User: How does a minibinder grip a site that mixes an exposed tryptophan and proline with charged side chains and flexible-looking loops? The target is a bacterial thioredoxin domain-containing protein.

Target sequence: MSIDLSSRATLTDVEARLAAGDNFVLNQIAEWCPDCTVRQHPALAAFDAALARGGLPLVTVCVQKARDVYLSDAHAQLSERIGGAGYPRTLLVRNGQPASRDSGLNRVEVMSEPELIAYAEALIAAL

Starting binder: QKYYGSEGSIYIYTDSLEELKEIAKKNEDLFGYFAKSEDYYFYYLKDEKKKIFYQYQEPKPEDDEDVEDLTVKYSSEAFLEALR

Modelled complex:
Amino acid sequence: MSIDLSSRATLTDVEARLAAGDNFVLNQIAEWCPDCTVRQHPALAAFDAALARGGLPLVTVCVQKARDVYLSDAHAQLSERIGGAGYPRTLLVRNGQPASRDSGLNRVEVMSEPELIAYAEALIAAL
Amino acid sequence: QKYYGSEGSIYIYTDSLEELKEIAKKNEDLFGYFAKSEDYYFYYLKDEKKKIFYQYQEPKPEDDEDVEDLTVKYSSEAFLEALR
């Protein structure tokens, strides 16, 4: 199996994982956000590999198609549920429950590849 | 010009592509980026030292079906040439 790590999950995929009570890492991005598409994107393969060592899938969902324009009301509702706007927002979902934005496991930050690898280790340890 | 940003970057929005071009003309150290989504054109100038993006967006015409990722990096001069 080879998953295109640059590809994006649909809202339906994310909602299914939440409803199933899955453990995964959710990465909220916006189409207009260079911090997501230029800075973070090249490091996502290494981040995914690091998460895989702890059995955590990386799931990237885009919620805005342009600045302040959500793909749908349901995308806006997902965004609100996981801590709101802020791109990229990268968080642990444990047993279908998003980590709170003040937990250290729900961060809005452009991280370098080494920082993302270190973050992956922290996310795994918090399972 | 409203400010929007993720943590670690400051976004400064222009009201027109012409304003964005004027910023590029005045500052040769910026890097330009262009992307097409399904519905929008996105234009950026990045000051890498200050972590500032100057940004403009506009609806894309329906007859332009191309989609291009935001992976091309232009010097400020090349950005202006590409947009003339």

Model: It has to cover greasy surface while compensating polar groups for the water they lose. Every structure and outcome here is a model's prediction, untested by experiment.

User: The first trial swaps binder serine 6 to isoleucine and tyrosine 44 to leucine. The serine hydrogen-bonds to target Asp35; the tyrosine bonds to target Trp32's backbone and rests on Pro34. Would you expect a looser hold?

Model: Yes, the predicted hold loosens. No reliable bound arrangement emerges, so blaming the missing hydroxyls is only an inference.

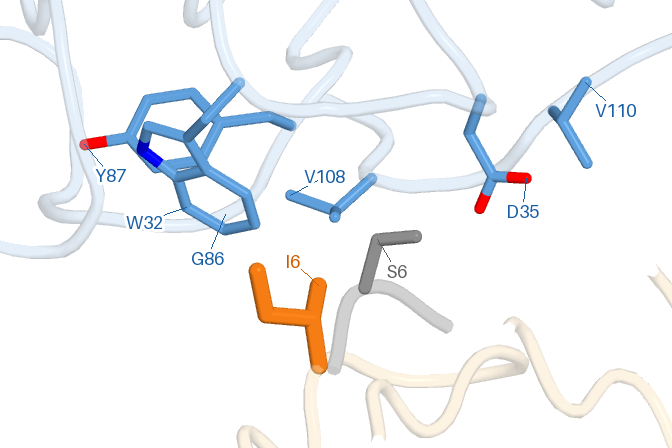
Serine 6 to isoleucine near target Asp35 and Tyr87, with the old side chain gray, the new orange and target residues blue. In every panel, a dashed line is a polar contact in that particular model; the description keeps to bonds found in a majority of the models.

User: Take tyrosine 13 to tryptophan and leucine 70 to valine. The tyrosine touches target Arg67, the leucine target Pro34 and Val38. Does this outperform the parent sequence, the best so far?

Model: No, predicted performance is on par, so the parent stays. Tryptophan adds target Trp32 while valine only grazes Thr37 and Val38, perhaps an even trade.

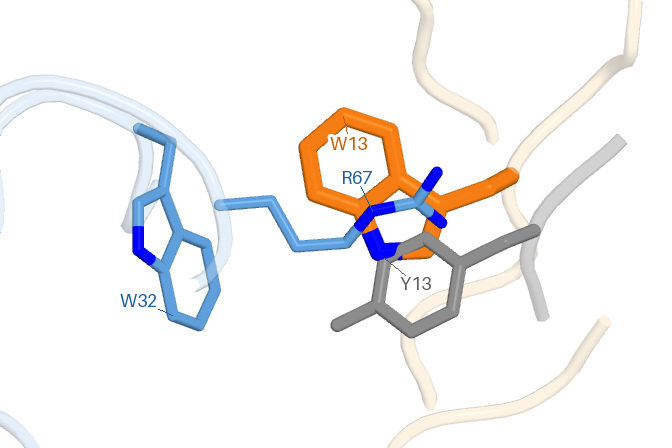
Tyrosine 13 to tryptophan beside target Trp32 and Arg67.

User: Is binding preserved, improved or reduced by phenylalanine 42 to asparagine with glutamine 57 to valine? The ring covers target Trp32 and Ala66; the glutamine touches target Ala66 and bonds to Arg67's backbone.

Model: Greatly reduced in the prediction, with no dependable placement. Shortening both side chains may remove too much packing.

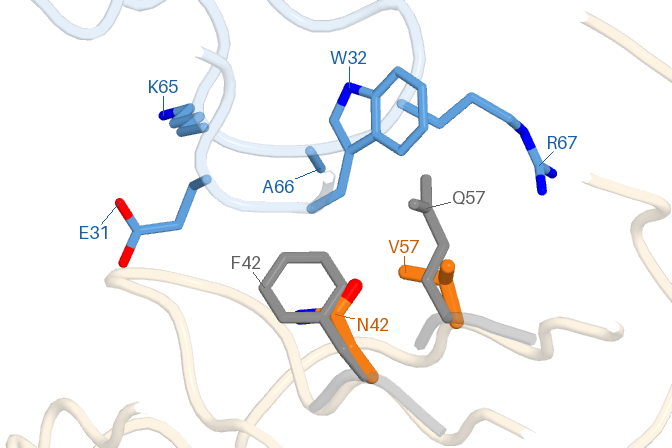
Phenylalanine 42 to asparagine and glutamine 57 to valine, overlaid on the parent's pose near target Trp32 and Arg67.

User: Would glycine 8 to lysine with phenylalanine 53 to tryptophan loosen the hold? The glycine has no steady partner; the phenylalanine lies on target Pro34.

Model: No, the modelled hold tightens, and both swaps carry forward. Lysine forms a salt bridge with target Glu109. Tryptophan keeps target Pro34 and donates a hydrogen bond to Asp35, which phenylalanine cannot. Either could help.

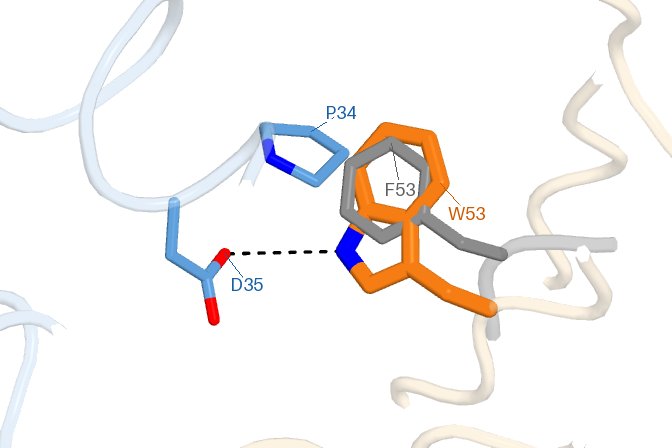
Phenylalanine 53 to tryptophan beside target Pro34 and Asp35.

User: Does tyrosine 40 to methionine with glutamine 57 to methionine beat the parent sequence? Both originals touch target Ala66, and the glutamine bonds to target Arg67.

Model: No, it is predicted to underperform. Both methionines reach target Ala66, but the backbone bond disappears and binder Phe42 leaves that alanine. Flexible chains may fit this loop less well.

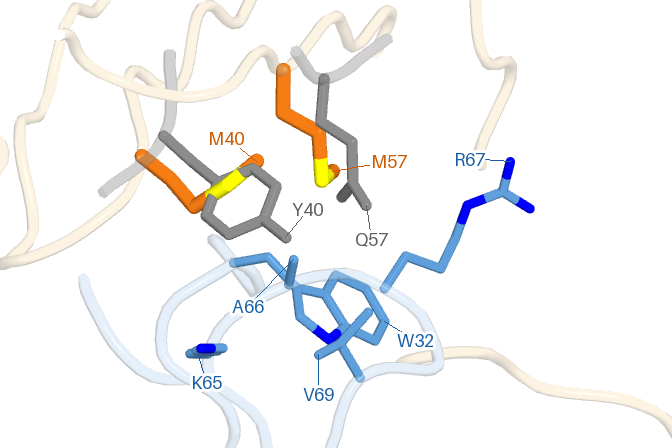
Tyrosine 40 and glutamine 57, each to methionine, near target Ala66 and Arg67.

User: How does binding fare with tyrosine 4 to aspartate, serine 6 to tyrosine and glutamine 55 to valine? On the target, the originals respectively touch Arg67 and Asp68, graze Asp35, Tyr87 and Val108, and contact Trp32.

Model: Predicted binding drops sharply, and the binder cannot be placed reliably. Crowding at binder position 6 is plausible, but no swap is isolated.

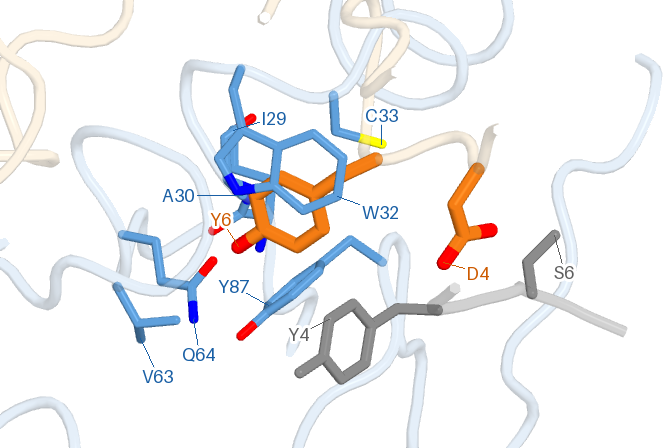
Serine 6 to tyrosine and tyrosine 4 to aspartate, overlaid on the parent's pose near target Trp32 and Tyr87.

User: Consider tyrosine 13 to glutamate, glutamine 55 to methionine and aspartate 69 to isoleucine. The first touches target Arg67, the second target Trp32, the third nothing steadily. Should the hold loosen?

Model: No, it is predicted to tighten, and all three are kept. Glutamate offers target Arg67 an opposite charge, methionine spans target Trp32, Pro34 and Arg67, and isoleucine meets target Leu5. Charge matching and greasy coverage may both contribute.

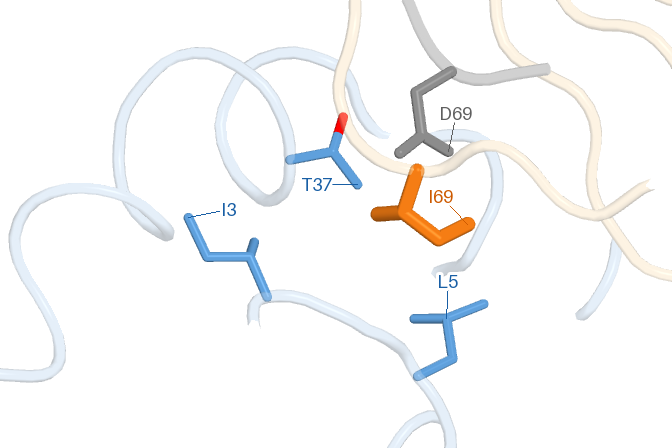
Aspartate 69 to isoleucine near target Ile3, Leu5 and Thr37.

User: Does combining lysine 46 to leucine, lysine 51 to asparagine and tyrosine 74 to proline outperform the parent? Binder Lys46 sits near target Arg39; the others lack steady contacts.

Model: Yes, in the prediction, and it becomes the parent sequence. Leucine lies against target Arg39, asparagine hydrogen-bonds to it, and proline stays unengaged. Replacing repulsion between positive charges with contact probably helps.

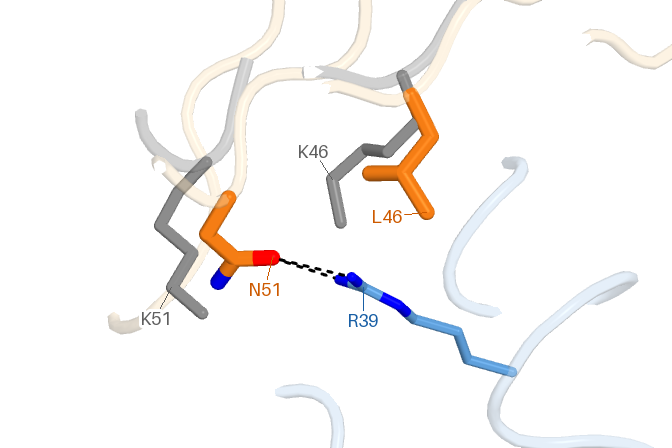
Lysine 46 to leucine and lysine 51 to asparagine around target Arg39.

User: What happens to binding after leucine 46 to valine and methionine 55 to phenylalanine? The leucine contacts target Arg39, the methionine target Trp32 and Pro34.

Model: Computed binding is reduced. Valine hardly reaches target Arg39, phenylalanine meets target Trp32 and Arg67, and binder Trp53 loses its bond to target Asp35. The altered shapes may unsettle their neighbours.

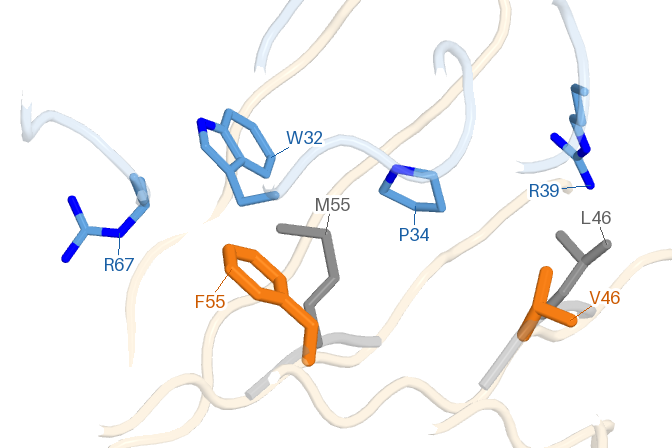
Leucine 46 to valine and methionine 55 to phenylalanine near target Arg39 and Trp32.

User: This trial combines phenylalanine 42 to asparagine, valine 67 to threonine and glutamate 68 to glycine. The ring touches target Glu31, Trp32 and Ala66; the valine has no steady partner. The glutamate pairs backbones with target Ile3, touches Leu5 and lies near Asp4. Would the hold loosen?

Model: No, the predicted hold is about unchanged, and the parent stays. Asparagine skims target Trp32, glycine skims target Ile3, and threonine is unengaged. Less charge repulsion and new bonds from binder Ser6 to target Tyr87 and Val110 may offset lost packing.

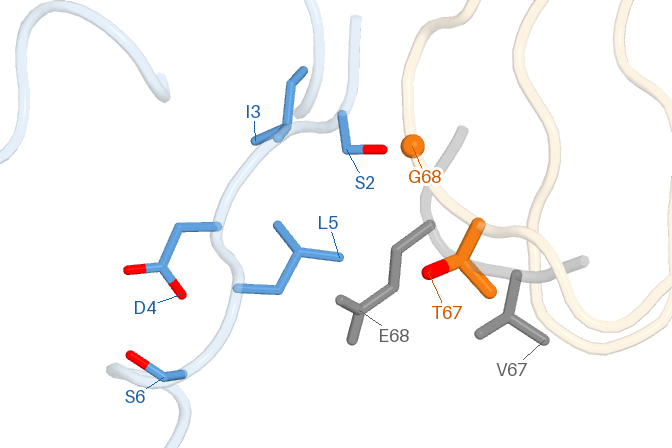
Glutamate 68 to glycine and valine 67 to threonine near target Ile3 and Asp4.

User: Does glutamate 7 to leucine, with tyrosine 33 to histidine and glutamate 68 to histidine, beat the parent? Binder Glu7 pairs backbones with target Val108 near Glu109, binder Tyr33 touches target Val38, and binder Glu68 pairs with target Ile3.

Model: No, it is predicted to do far worse. Without a trustworthy bound structure, contacts cannot explain why.

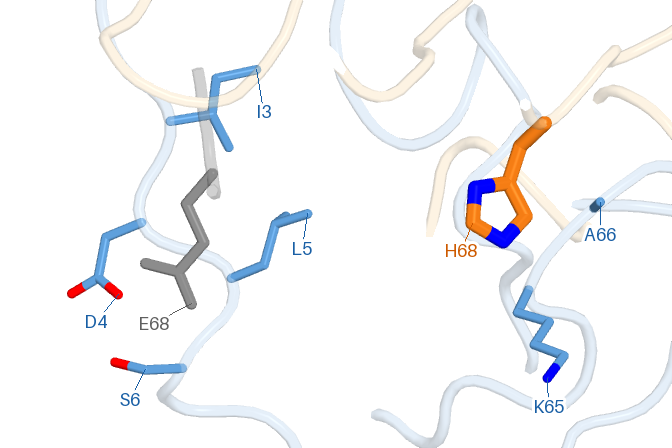
Glutamate 68 to histidine, overlaid on the parent's pose, with target Ile3, Asp4 and Leu5.

User: How does binding respond to glutamine 57 to tryptophan and leucine 70 to isoleucine? The glutamine contacts target Ala66 and Arg67; the leucine pairs backbones with target Met1 and touches Ile3 and Val38.

Model: Predicted binding is preserved, and neither swap is kept. Tryptophan retains target Ala66, and isoleucine contacts target Ile3, Thr37 and Val38. Both hydrogen bonds vanish, so they seem dispensable in this combination.

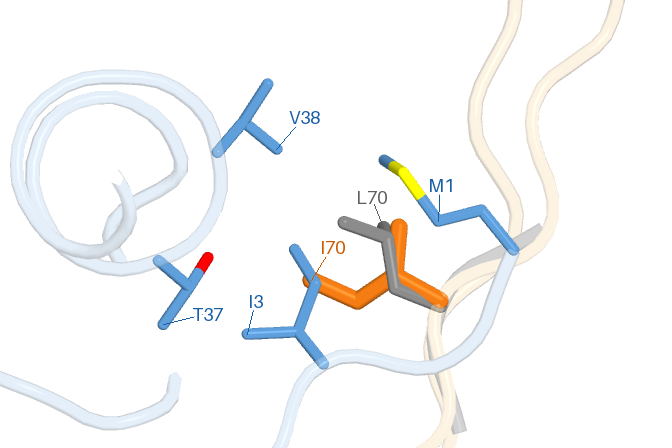
Leucine 70 to isoleucine among target Met1, Ile3, Thr37 and Val38.

User: Would glutamate 7 to tyrosine, phenylalanine 42 to tyrosine and isoleucine 69 to glutamate weaken the grip? On the target, the originals respectively bond to Val108, cover Glu31, Trp32 and Ala66, and brush Ser2.

Model: Yes, the modelled grip weakens. Binder Tyr42 gains bonds to target Glu31 and Lys65, but binder Tyr7 loses the backbone pairing, binder Glu69 finds no partner, and binder Gln57 leaves target Arg67. The losses apparently outweigh the gains.

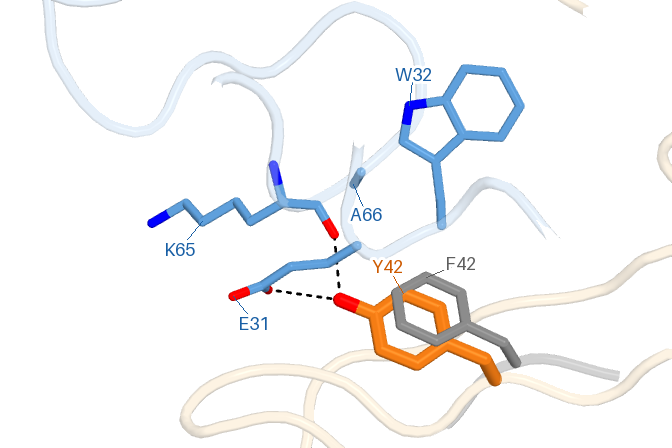
Phenylalanine 42 to tyrosine beside target Glu31, Trp32 and Lys65.

User: Do lysine 8 to tyrosine, asparagine 51 to threonine and glutamate 68 to isoleucine outperform the parent? The lysine bridges target Glu109 and Glu115, the asparagine bonds to target Arg39, and the glutamate pairs with target Ile3.

Model: No, predicted performance falls far below it. Tyrosine rests on target Val110, while the other two lose steady contact. Giving up several polar anchors together is the likely cost.

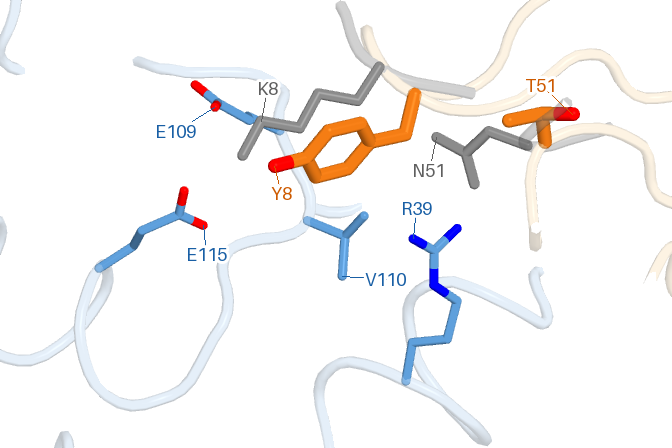
Lysine 8 to tyrosine and asparagine 51 to threonine, with target Arg39, Glu109 and Glu115.

User: Where does binding stand after tyrosine 4 to glutamine and aspartate 39 to serine? The tyrosine currently lacks steady contact; the aspartate forms a salt bridge with target Lys65.

Model: It is preserved in the prediction, and the parent stays. Neither replacement engages the target, suggesting that this bridge adds little.

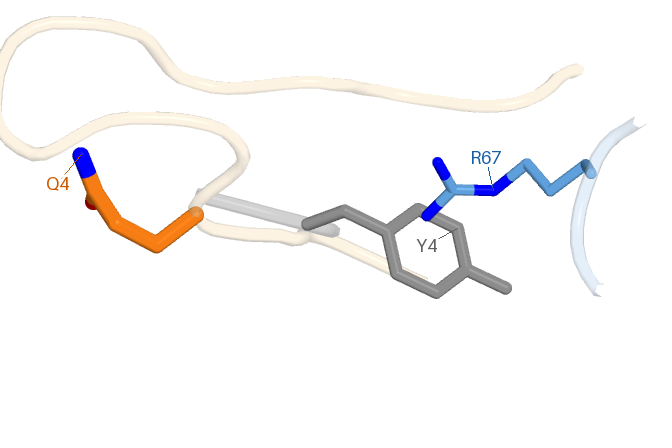
Tyrosine 4 to glutamine near target Arg67.

User: Would glutamate 68 to glycine with threonine 71 to valine loosen the hold? The glutamate pairs with target Ile3 beside Asp4 and Leu5; the threonine brushes target Met1.

Model: No, the predicted hold tightens, and both are kept. Glycine retains the backbone pairing without repelling target Asp4, valine has no steady contact, and binder Ser6 again bonds to target Tyr87 and Val110. Charge relief may help, though this glycine brings no net gain in its other combination.

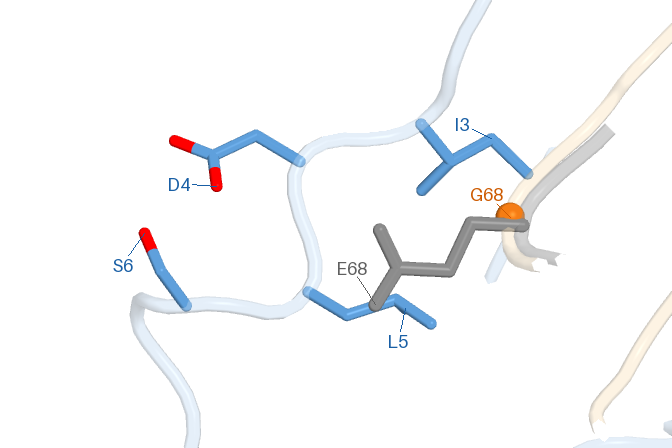
Glutamate 68 to glycine beside target Ile3, Asp4 and Leu5.

User: Which design is best overall?

Model: That latest variant, predicted to bind far better than the start: QKYYGSEKSIYIETDSLEELKEIAKKNEDLFGYFAKSEDYYFYYLLDEKKNIWYMYQEPKPEDDEDVGILVVKPSSEAFLEALR

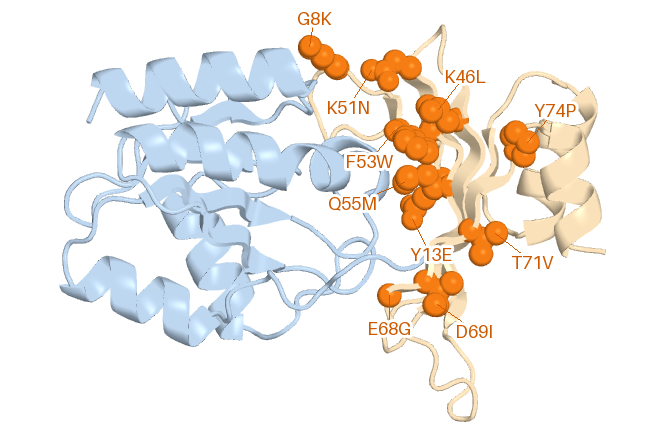
The final complex, target pale blue and binder pale orange, with side chains changed from the start as orange spheres.

User: What does this target want from a binder?

Model: The predictions favor aromatic and greasy cover over target Trp32 and Pro34, supplied by binder Tyr11, Tyr44, Trp53 and Met55, with binder Ser9, Tyr11 and Trp53 hydrogen-bonding to target Asp35. Around that core they favor complementary partners: binder Lys8 for target Glu109 and Glu115, binder Glu13 for target Arg67, and neutral binder Leu46 and Asn51 for target Arg39. Binder positions 6, 7, 68 and 70 pair with the target's backbone.

Because the swaps come in groups, individual blame is uncertain. Still, the predictions argue against bulky replacements for binder Ser6 or Gly68, a positive charge facing target Arg39, and shortening binder positions 42 and 57 together.